Nanobody mutations at the surface of a Rieske domain

The target is a Rieske domain-containing protein from Alphaproteobacteria. The site modelled for the nanobody is a largely hydrophobic patch of beta strands, bordered by a short helix and a loop that each carry an aspartate.

Target sequence: MNTDAASYIPLLPLADMPDGSVLAVEAAGRSIMLCHFEGRIHALDNMCSHAQEPLACGRMRLGWIACPAHGARFDLETGEALTGPASDPIATYAVRVVDGMIEVAI

Starting nanobody sequence: EVQLVESGGGLVKPGGSLRLSCAASGFTISDYAMAWFRQAPGKEREFVSAISKGGTISYADSVKGRFTISRDNAKNSLYLQMNSLRAEDTAVYYCAAFRITEGGTVSTYWGQGTLVTVSS

Predicted structure:
Amino acid sequence: MNTDAASYIPLLPLADMPDGSVLAVEAAGRSIMLCHFEGRIHALDNMCSHAQEPLACGRMRLGWIACPAHGARFDLETGEALTGPASDPIATYAVRVVDGMIEVAI
Amino acid sequence: EVQLVESGGGLVKPGGSLRLSCAASGFTISDYAMAWFRQAPGKEREFVSAISKGGTISYADSVKGRFTISRDNAKNSLYLQMNSLRAEDTAVYYCAAFRITEGGTVSTYWGQGTLVTVSS
């Protein structure tokens, strides 16, 4: 999701989010999951589309995040449900790193 | 009751210096990532400088070599030393804090800003 005038919200320094880590962020009234995977930052809804459980406590591997409730896997780049029991995608958000600061557009 | 209160802004001639302060209350700044942002009239808020929770310092390219971020944990305060000021540095400067909780949740806190005007 983009906003007019590229209204990016700063979230935290990249140096505080090592590769392989997953964090939950409150931004613009939404819970956003940040994932640092293979040198890239991904931003997705922090809610499994099946179980209404936060995803940030889930297991991240191989370009997906697994919901801790029932193991539904979501693609980090697209938000698509890769396995059941989820079938609906989760939203993704534009994310950038500028001068070492992670920012997201909501 | 987290509060960040900026001070030290004012009018300064090009080439001059100012030191901004950000007094924090309601939390211990050494446990947080701390940053300065600025917003000129009619422009988006832009990053100036940060100290990460782990102590890594970064600067926007436009201020490198001229600005220095620091913190004083005993005074629970963040500072921005601004040297060689230019007209394009005119903006409201904001202090920000980024908290990562034990549960991996990030919260952001902002001050109300202090105005820096660089003009002849």
């Amino acid at each position: 999701m983009n906003t007019d005038a590229a209204s990016y919200i700063p979230l935290l320094p990249l140096a505080d989010m090592p590769d392989g880590s997953v964090l939950a962020v409150e931004a613009a009234g939404r819970s956003i999951m940040l994932c640092h995977f293979e040198g890239r930052i991904h931003a997705l809804d922090n809610m499994c589309s099946h179980a209404q459980e936060p995803l940030a406590c889930g297991r991240m591997r191989l370009g997906w995040i697994a919901c801790p409730a029932h193991g539904a896997r979501f693609d980090l780049e697209t938000g698509e449900a890769l396995t059941g029991p989820a079938s609906d995608p989760i939203a993704t958000y534009a994310v950038r790193v500028v001068d070492g600061m992670i920012e997201v557009a909501i | 009751e987290v509060q960040l209160v900026e001070s030290g802004g004012g009018l300064v001639k090009p080439g001059g210096s100012l030191r901004l302060s950000c007094a924090a209350s309601g939390f211990t700044i050494s446990d947080y990532a701390m940053a300065w942002f600025r917003q000129a009239p009619g422009k988006e808020r832009e990053f100036v400088s940060a100290i990460s929770k782990g102590g890594t310092i970064s600067y926007a390219d436009s201020v490198k070599g001229r600005f220095t971020i620091s913190r004083d944990n005993a005074k629970n305060s963040l500072y921005l030393q601004m040297n060689s000021l230019r007209a394009e540095d005119t903006a409201v400067y904001y202090c920000a804090a980024f908290r990562i909780t034990e549960g991996g949740t990030v919260s952001t806190y902002w001050g109300q800003g202090t105005l820096v005007t660089v003009s002849s």

All structures and outcomes here come from structure prediction, and no binding has been measured. Residues are numbered sequentially along each chain, not by an antibody scheme. Each design is made from the best nanobody so far, called the parent, and is compared with it.

In the starting model, CDR3 residues Phe98, Ile100 and Val106 cover a patch that includes target Leu11, Leu12, Leu23 and Val25. CDR1 and CDR2 meet target Pro13, and CDR2 also reaches the helix at target Ala15 and Asp16. Framework residues Phe37, Phe47 and Trp110 together contact target Pro10, Asp99 and Met101.

The CDR3 mutations p.Gly104Arg, p.Val106Ile and p.Thr108Ile together give a poorer predicted binder. In the parent, Gly104 and Val106 form backbone hydrogen bonds with target Ala24, Val106 sits against target Leu12, Leu23 and Val25, and Thr108 grazes target Pro10 and Leu11. The mutant cannot be placed reliably, so its contacts offer no explanation. The parent is kept.

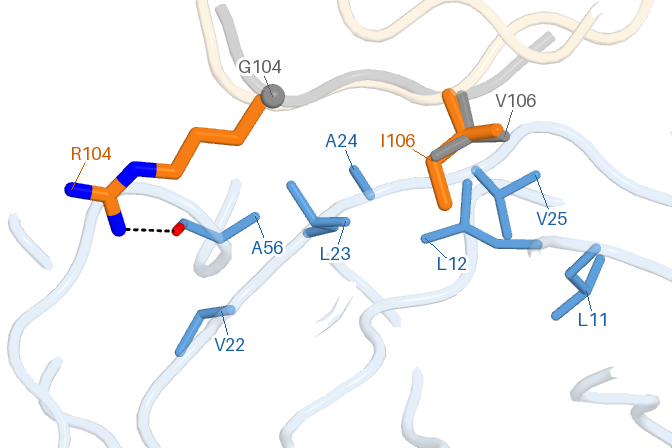
Mutations p.Val106Ile and p.Gly104Arg near target Leu12, Leu23, Ala24 and Val25, with old side chains gray, new ones orange and target residues blue. These views use one predicted model apiece and draw its polar contacts as dashes; the text follows the consensus of the predictions, so the two can differ.

With p.Ser52Val in CDR2, predicted affinity is much lower. Ser52 lies against target Pro13, whereas the valine design has no dependable binding geometry. The position may need a small, polar side chain in preference to a branched hydrocarbon, and serine stays.

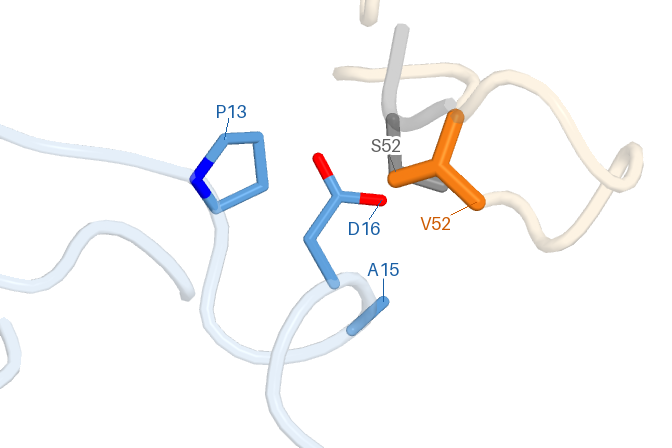
Mutation p.Ser52Val beside target Pro13, Ala15 and Asp16.

Combining p.Lys53His in CDR2 with p.Gly104Arg and p.Thr108Ile leaves predicted affinity about the same. His53 keeps the backbone hydrogen bond to target Asp16 and also rests against that residue. Arg104 retains the bond to target Ala24, lies along target Leu23 and hydrogen-bonds to the backbone of target Ala56. Ile108 meets target Leu11, but binder Ile100 loses contact with target Leu12. The added contacts bring no net benefit, and the set is not adopted.

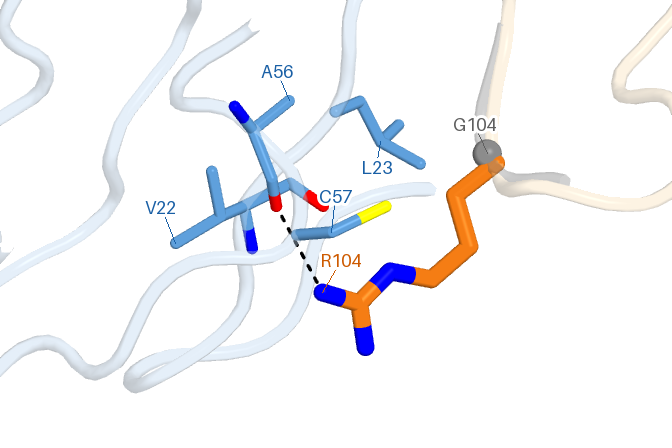
Mutation p.Gly104Arg with target Val22, Leu23, Ala56 and Cys57.

The set p.Ser52Ala, p.Gly54Arg and p.Phe98Met is disfavored by the calculation and is dropped. In the parent, Ser52 touches target Pro13, the Gly54 backbone bonds to target Asp16, and Phe98 covers target Leu11, Leu12 and Met101. The mutant's placement is uncertain. Losing the aromatic ring or altering the small CDR2 residues could each be responsible.

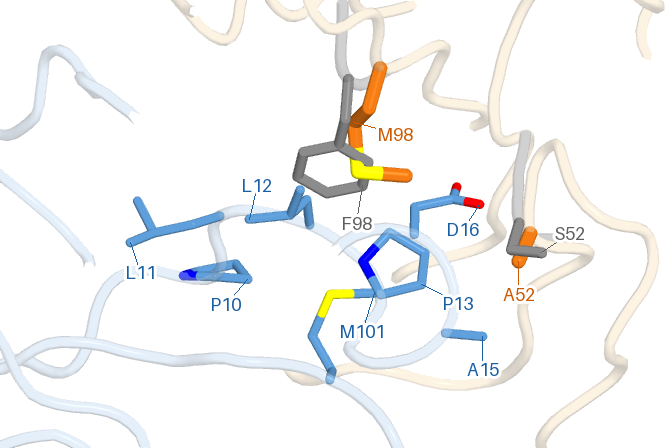
Mutations p.Phe98Met and p.Ser52Ala with target Leu11, Leu12, Pro13 and Met101.

Introducing p.Ala33Leu, p.Lys53Thr and p.Thr105Asp, one in each CDR, is predicted to destabilize the complex greatly. Parent Ala33 contacts target Pro13, the Lys53 backbone bonds to target Asp16, and Thr105 only brushes target Ala24. No reliable complex emerges for the mutant. Crowding by leucine is one possible cause, though the three effects cannot be separated, and the parent stands.

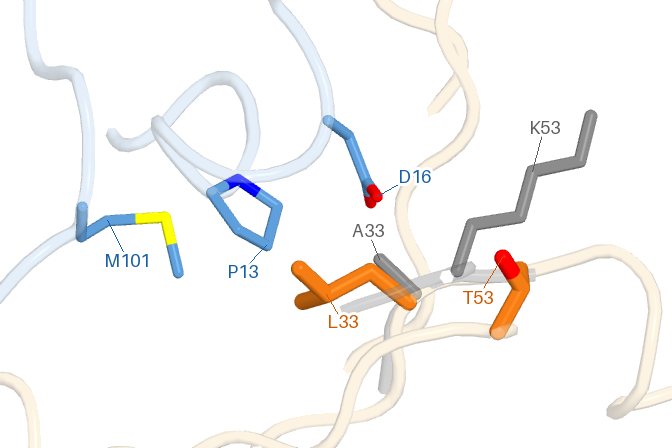
Mutations p.Ala33Leu and p.Lys53Thr laid onto the parent's pose, with target Pro13, Asp16 and Met101.

The design carrying p.Lys53His, p.Ser58Asn and p.Thr108Ile is a better predicted binder and becomes the parent. His53 keeps its backbone bond to target Asp16 and adds close contact and a side-chain hydrogen bond, a reasonable pairing of imidazole with carboxylate. In CDR2, Asn58 rests against target Asp99, where serine bonds to the backbone. Ile108 turns threonine's glancing contact into hydrophobic packing with target Leu11. No single mutation can be credited, and His53 and Ile108 give no net gain in the earlier combination with Arg104.

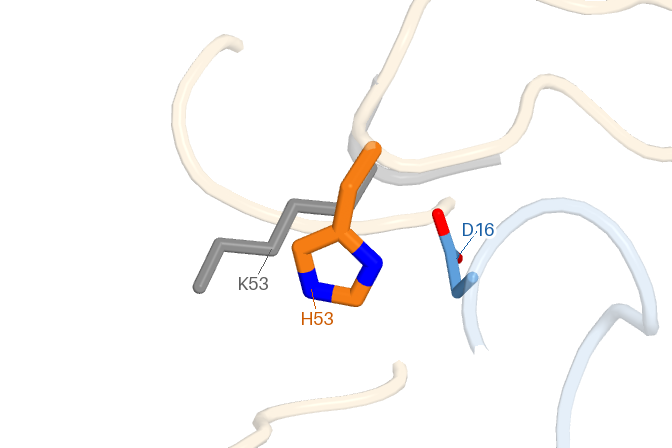
Mutation p.Lys53His beside target Asp16.

On this parent, p.Val106Gly lowers predicted affinity sharply and is discarded. Valine fills the space among target Leu12, Leu23 and Val25 while its backbone pairs with target Ala24. The glycine design has no well-defined position on the target, probably because it loses that hydrophobic filling and has a more flexible backbone.

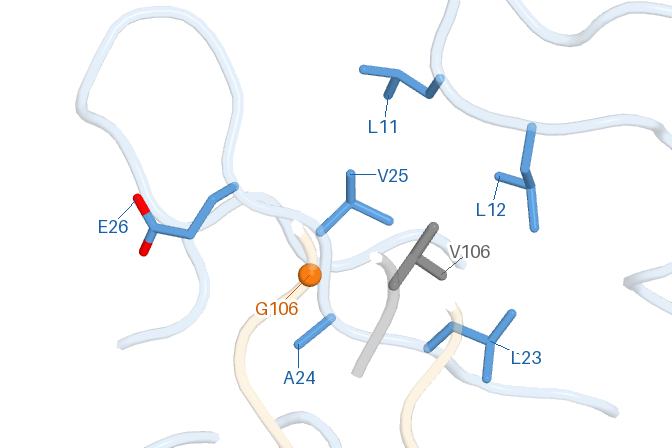
Mutation p.Val106Gly with target Leu12, Leu23, Ala24 and Val25.

The CDR1 mutation p.Ala33Ser makes a poorer predicted binder. Serine preserves the contact with target Pro13 and gains a hydrogen bond to target Asp16. However, binder Ser52 loses its own contact with that proline, and binder His53 loses its backbone and side-chain bonds to the aspartate. The new hydroxyl appears to disturb the fit of CDR2, and alanine is retained.

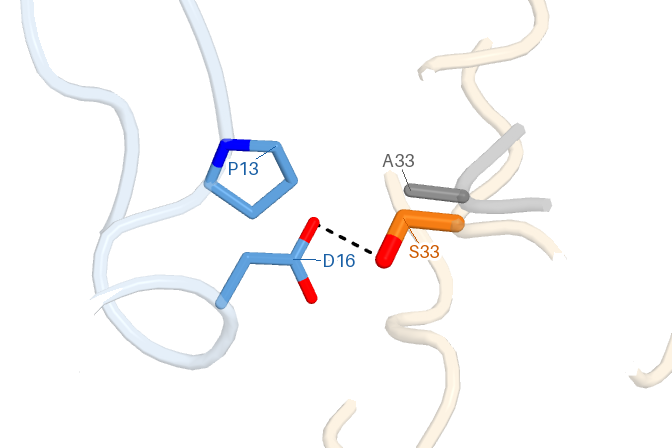
Mutation p.Ala33Ser with target Pro13 and Asp16.

Pairing p.Ser52Thr with p.Ile108Met is strongly disfavored by the calculation. The parent residues contact target Pro13 and Leu11, respectively, while the mutant's contacts cannot be assigned with confidence. Threonine keeps a hydroxyl but is branched like valine, which suggests limited room at position 52, although methionine may contribute. Neither is kept.

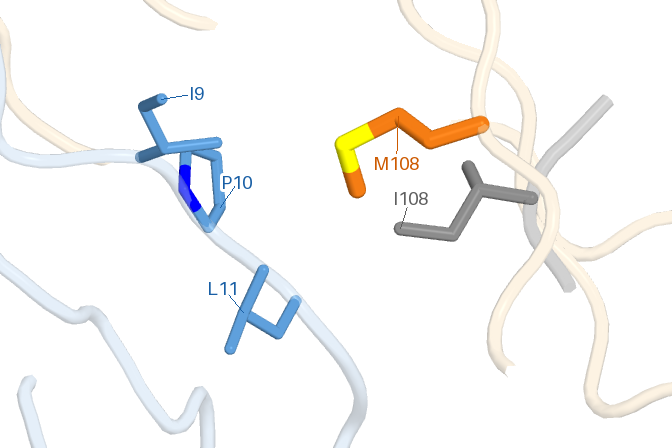
Mutation p.Ile108Met beside target Ile9, Pro10 and Leu11.

With p.Gly104Arg and p.Val106Ile, predicted affinity is higher, and both are carried forward. Each keeps its backbone pairing with target Ala24. Arg104 adds contact with target Leu23 and a hydrogen bond to the backbone of target Ala56, while Ile106 presents a larger hydrophobic group to target Leu12, Leu23 and Val25. Elsewhere, binder Phe98 gains contact with target Pro10 and the binder Gly54 backbone bonds to target Asp16, as His53 gives up its side-chain interactions with that aspartate. The same pair is disfavored when added with Ile108 to the starting nanobody, so its effect seems to depend on binder His53, Asn58 or both.

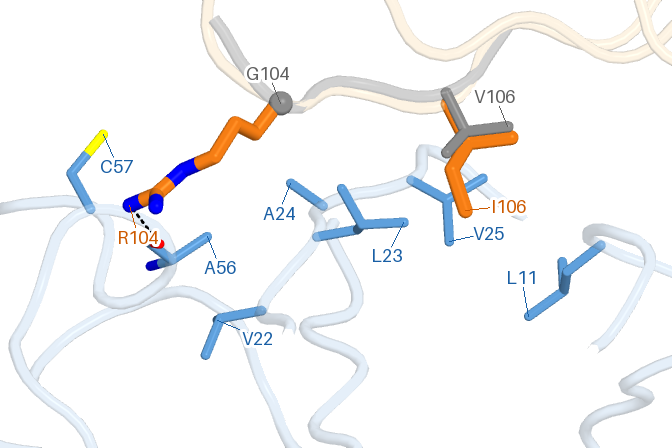
Mutations p.Val106Ile and p.Gly104Arg with target Leu23, Ala24, Val25 and Ala56.

Together, p.Phe98Tyr and p.Ile108Leu yield a much poorer predicted binder, leaving the parent unchanged. Phe98 is surrounded by target Pro10, Leu11, Leu12, Pro13 and Met101, and Ile108 adjoins target Leu11. The mutant lacks a trustworthy pose. A tyrosine hydroxyl could be costly in such nonpolar surroundings, but leucine's different branching may also matter.

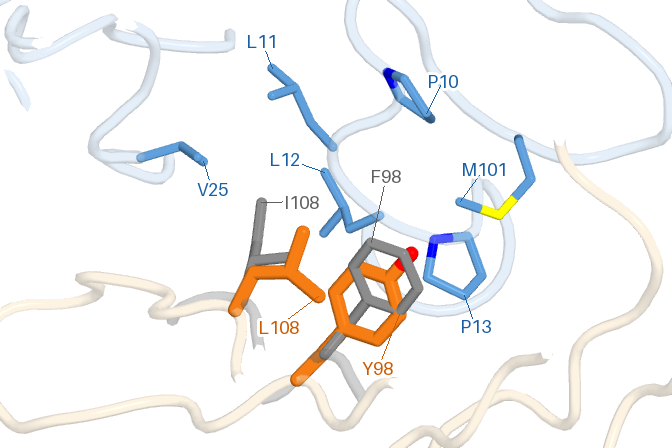
Mutations p.Phe98Tyr and p.Ile108Leu with target Pro10, Leu11, Leu12, Pro13 and Met101.

Alone, p.Phe98Gly is predicted to destabilize the complex severely and is not retained. It removes the ring that spans target Pro10 through Pro13 and Met101, and the model no longer settles on a binding mode. This suggests that Phe98 is a central hydrophobic anchor.

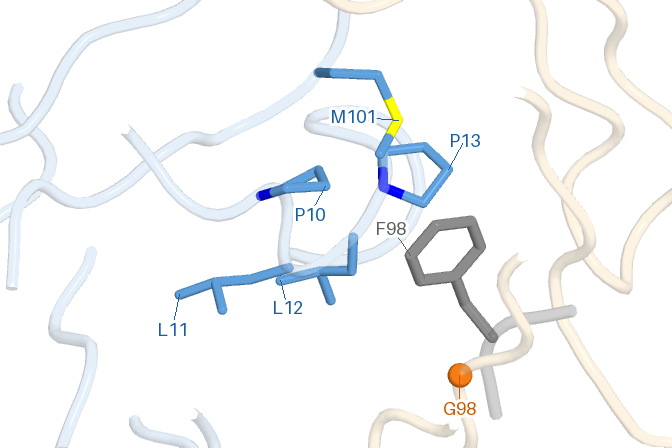
Mutation p.Phe98Gly with target Pro10 through Pro13 and Met101.

The CDR3 mutation p.Ile100Val is favored by the calculation and enters the parent. Valine contacts target Leu12 and Leu23 just as isoleucine does. The shorter side chain may fit more easily, but the contacts do not explain the gain.

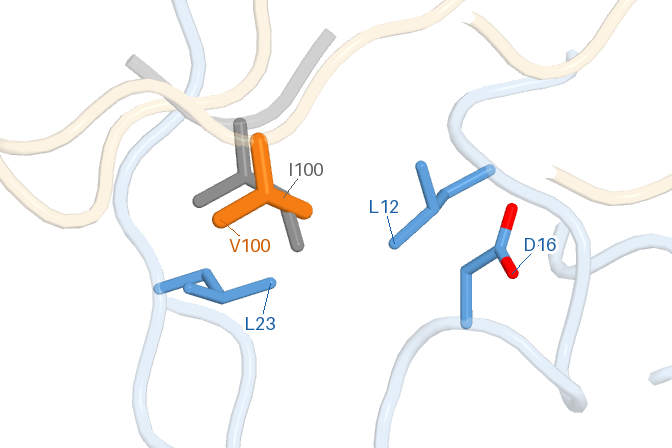
Mutation p.Ile100Val with target Leu12, Asp16 and Leu23.

After p.Thr56Ser in CDR2, predicted affinity is essentially unchanged, and the parent keeps threonine. Thr56 leans on target Ala15, which serine, lacking the methyl group, scarcely reaches. That contact appears to contribute little.

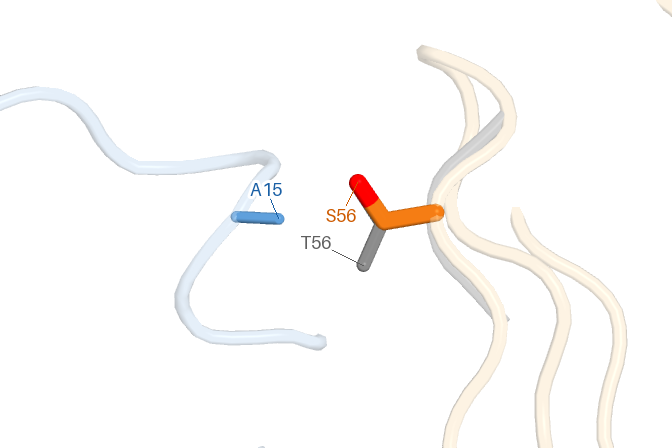
Mutation p.Thr56Ser beside target Ala15.

In CDR3, p.Ser107Glu is predicted to stabilize the complex and is carried forward. Neither serine nor glutamate makes a persistent contact with the target, so the contacts leave the result unexplained. An indirect effect on loop shape or charge is possible.

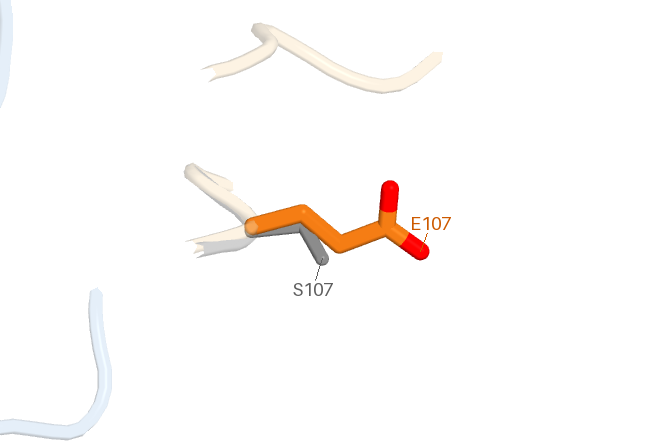
Mutation p.Ser107Glu, with no target residue close enough to be drawn.

For p.Ser52Tyr with p.Thr105Asp, predicted affinity is far lower, and both are dropped. Ser52 and Thr105 lie against target Pro13 and Ala24, respectively, in this parent, but the mutant's arrangement is unresolved. A bulky ring is consistent with the crowding inferred at position 52. Asp105 also occurs in an earlier, strongly disfavored design, so it may share responsibility.

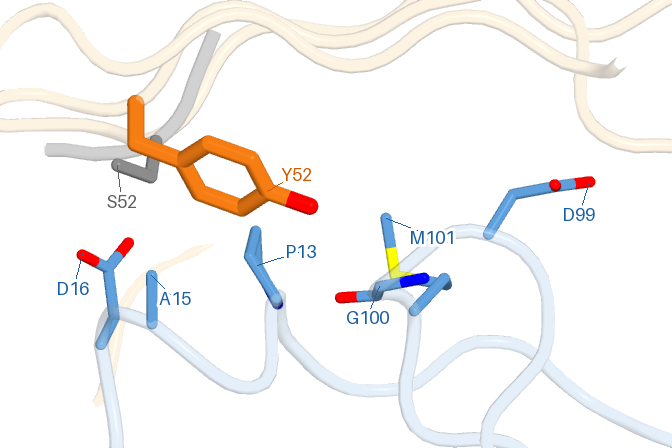
Mutation p.Ser52Tyr laid onto the parent's pose, with target Pro13, Ala15, Asp16, Asp99 and Met101.

The combination of p.Asn58His, p.Val100Met and p.Arg104Tyr is heavily disfavored by the calculation and is set aside. It alters separate parts of the interface: Asn58 against target Asp99, Val100 against target Leu12 and Leu23, and Arg104, whose backbone pairs with target Ala24. Without a credible model of the mutant complex, the loss cannot be traced to any one of them.

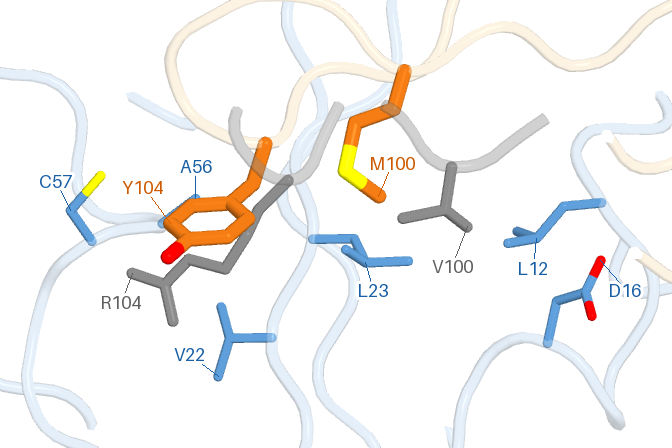
Mutations p.Arg104Tyr and p.Val100Met with target Leu12, Asp16, Leu23 and Ala56.

Mutation p.Ala33Tyr produces a far poorer predicted binder, so alanine stays. Its methyl group sits against target Pro13, and the tyrosine design cannot be positioned with any certainty. Together with the serine and leucine designs, this suggests a tight space suited to a small nonpolar residue.

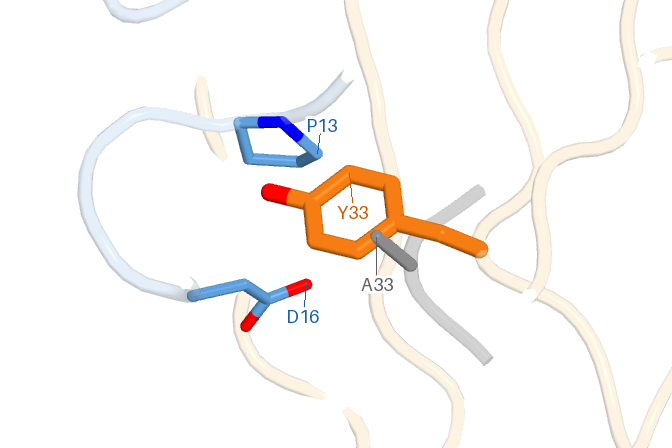
Mutation p.Ala33Tyr with target Pro13 and Asp16.

The CDR2 mutation p.Tyr59Trp is neutral in the calculation and is not adopted. Either ring only skims target Asp99, consistent with a position at the margin of the interface.

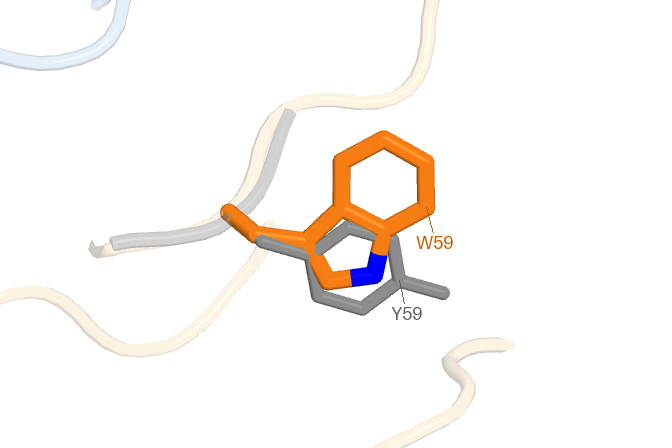
Mutation p.Tyr59Trp, with no target residue near enough to be shown.

The best design overall carries p.Lys53His, p.Ser58Asn, p.Ile100Val, p.Gly104Arg, p.Val106Ile, p.Ser107Glu and p.Thr108Ile. Its predicted affinity is much higher than that of the starting nanobody, and its interface is modelled with confidence.

Final nanobody sequence: EVQLVESGGGLVKPGGSLRLSCAASGFTISDYAMAWFRQAPGKEREFVSAISHGGTINYADSVKGRFTISRDNAKNSLYLQMNSLRAEDTAVYYCAAFRVTEGRTIEIYWGQGTLVTVSS

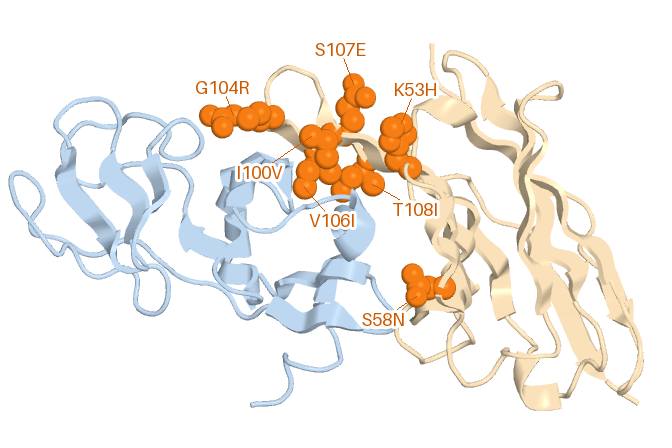
The whole final complex, with the target pale blue, the nanobody pale orange and side chains that differ from the start as orange spheres.

The predictions favor a binder that covers the target's hydrophobic strands with CDR3. Phenylalanine at binder position 98 and a branched aliphatic residue at 106 appear to carry the interface, supported by backbone pairing of positions 104 and 106 with target Ala24. Valine is preferred to isoleucine at 100, and glutamate to serine at 107, for reasons the contacts do not reveal. Binder His53, Asn58, Arg104, Ile106 and Ile108 are favored only as parts of combinations. The framework aromatics Phe37, Phe47 and Trp110 remain in contact, though their contribution is untested.

Around target Pro13 and Asp16, the predictions favor small residues, with alanine at binder position 33, serine at 52 and the CDR2 backbone hydrogen-bonded to the aspartate. They argue against added bulk at 33 or 52, a hydroxyl at 33, and glycine at 98 or 106, while conservative changes at 56 and 59 make little difference.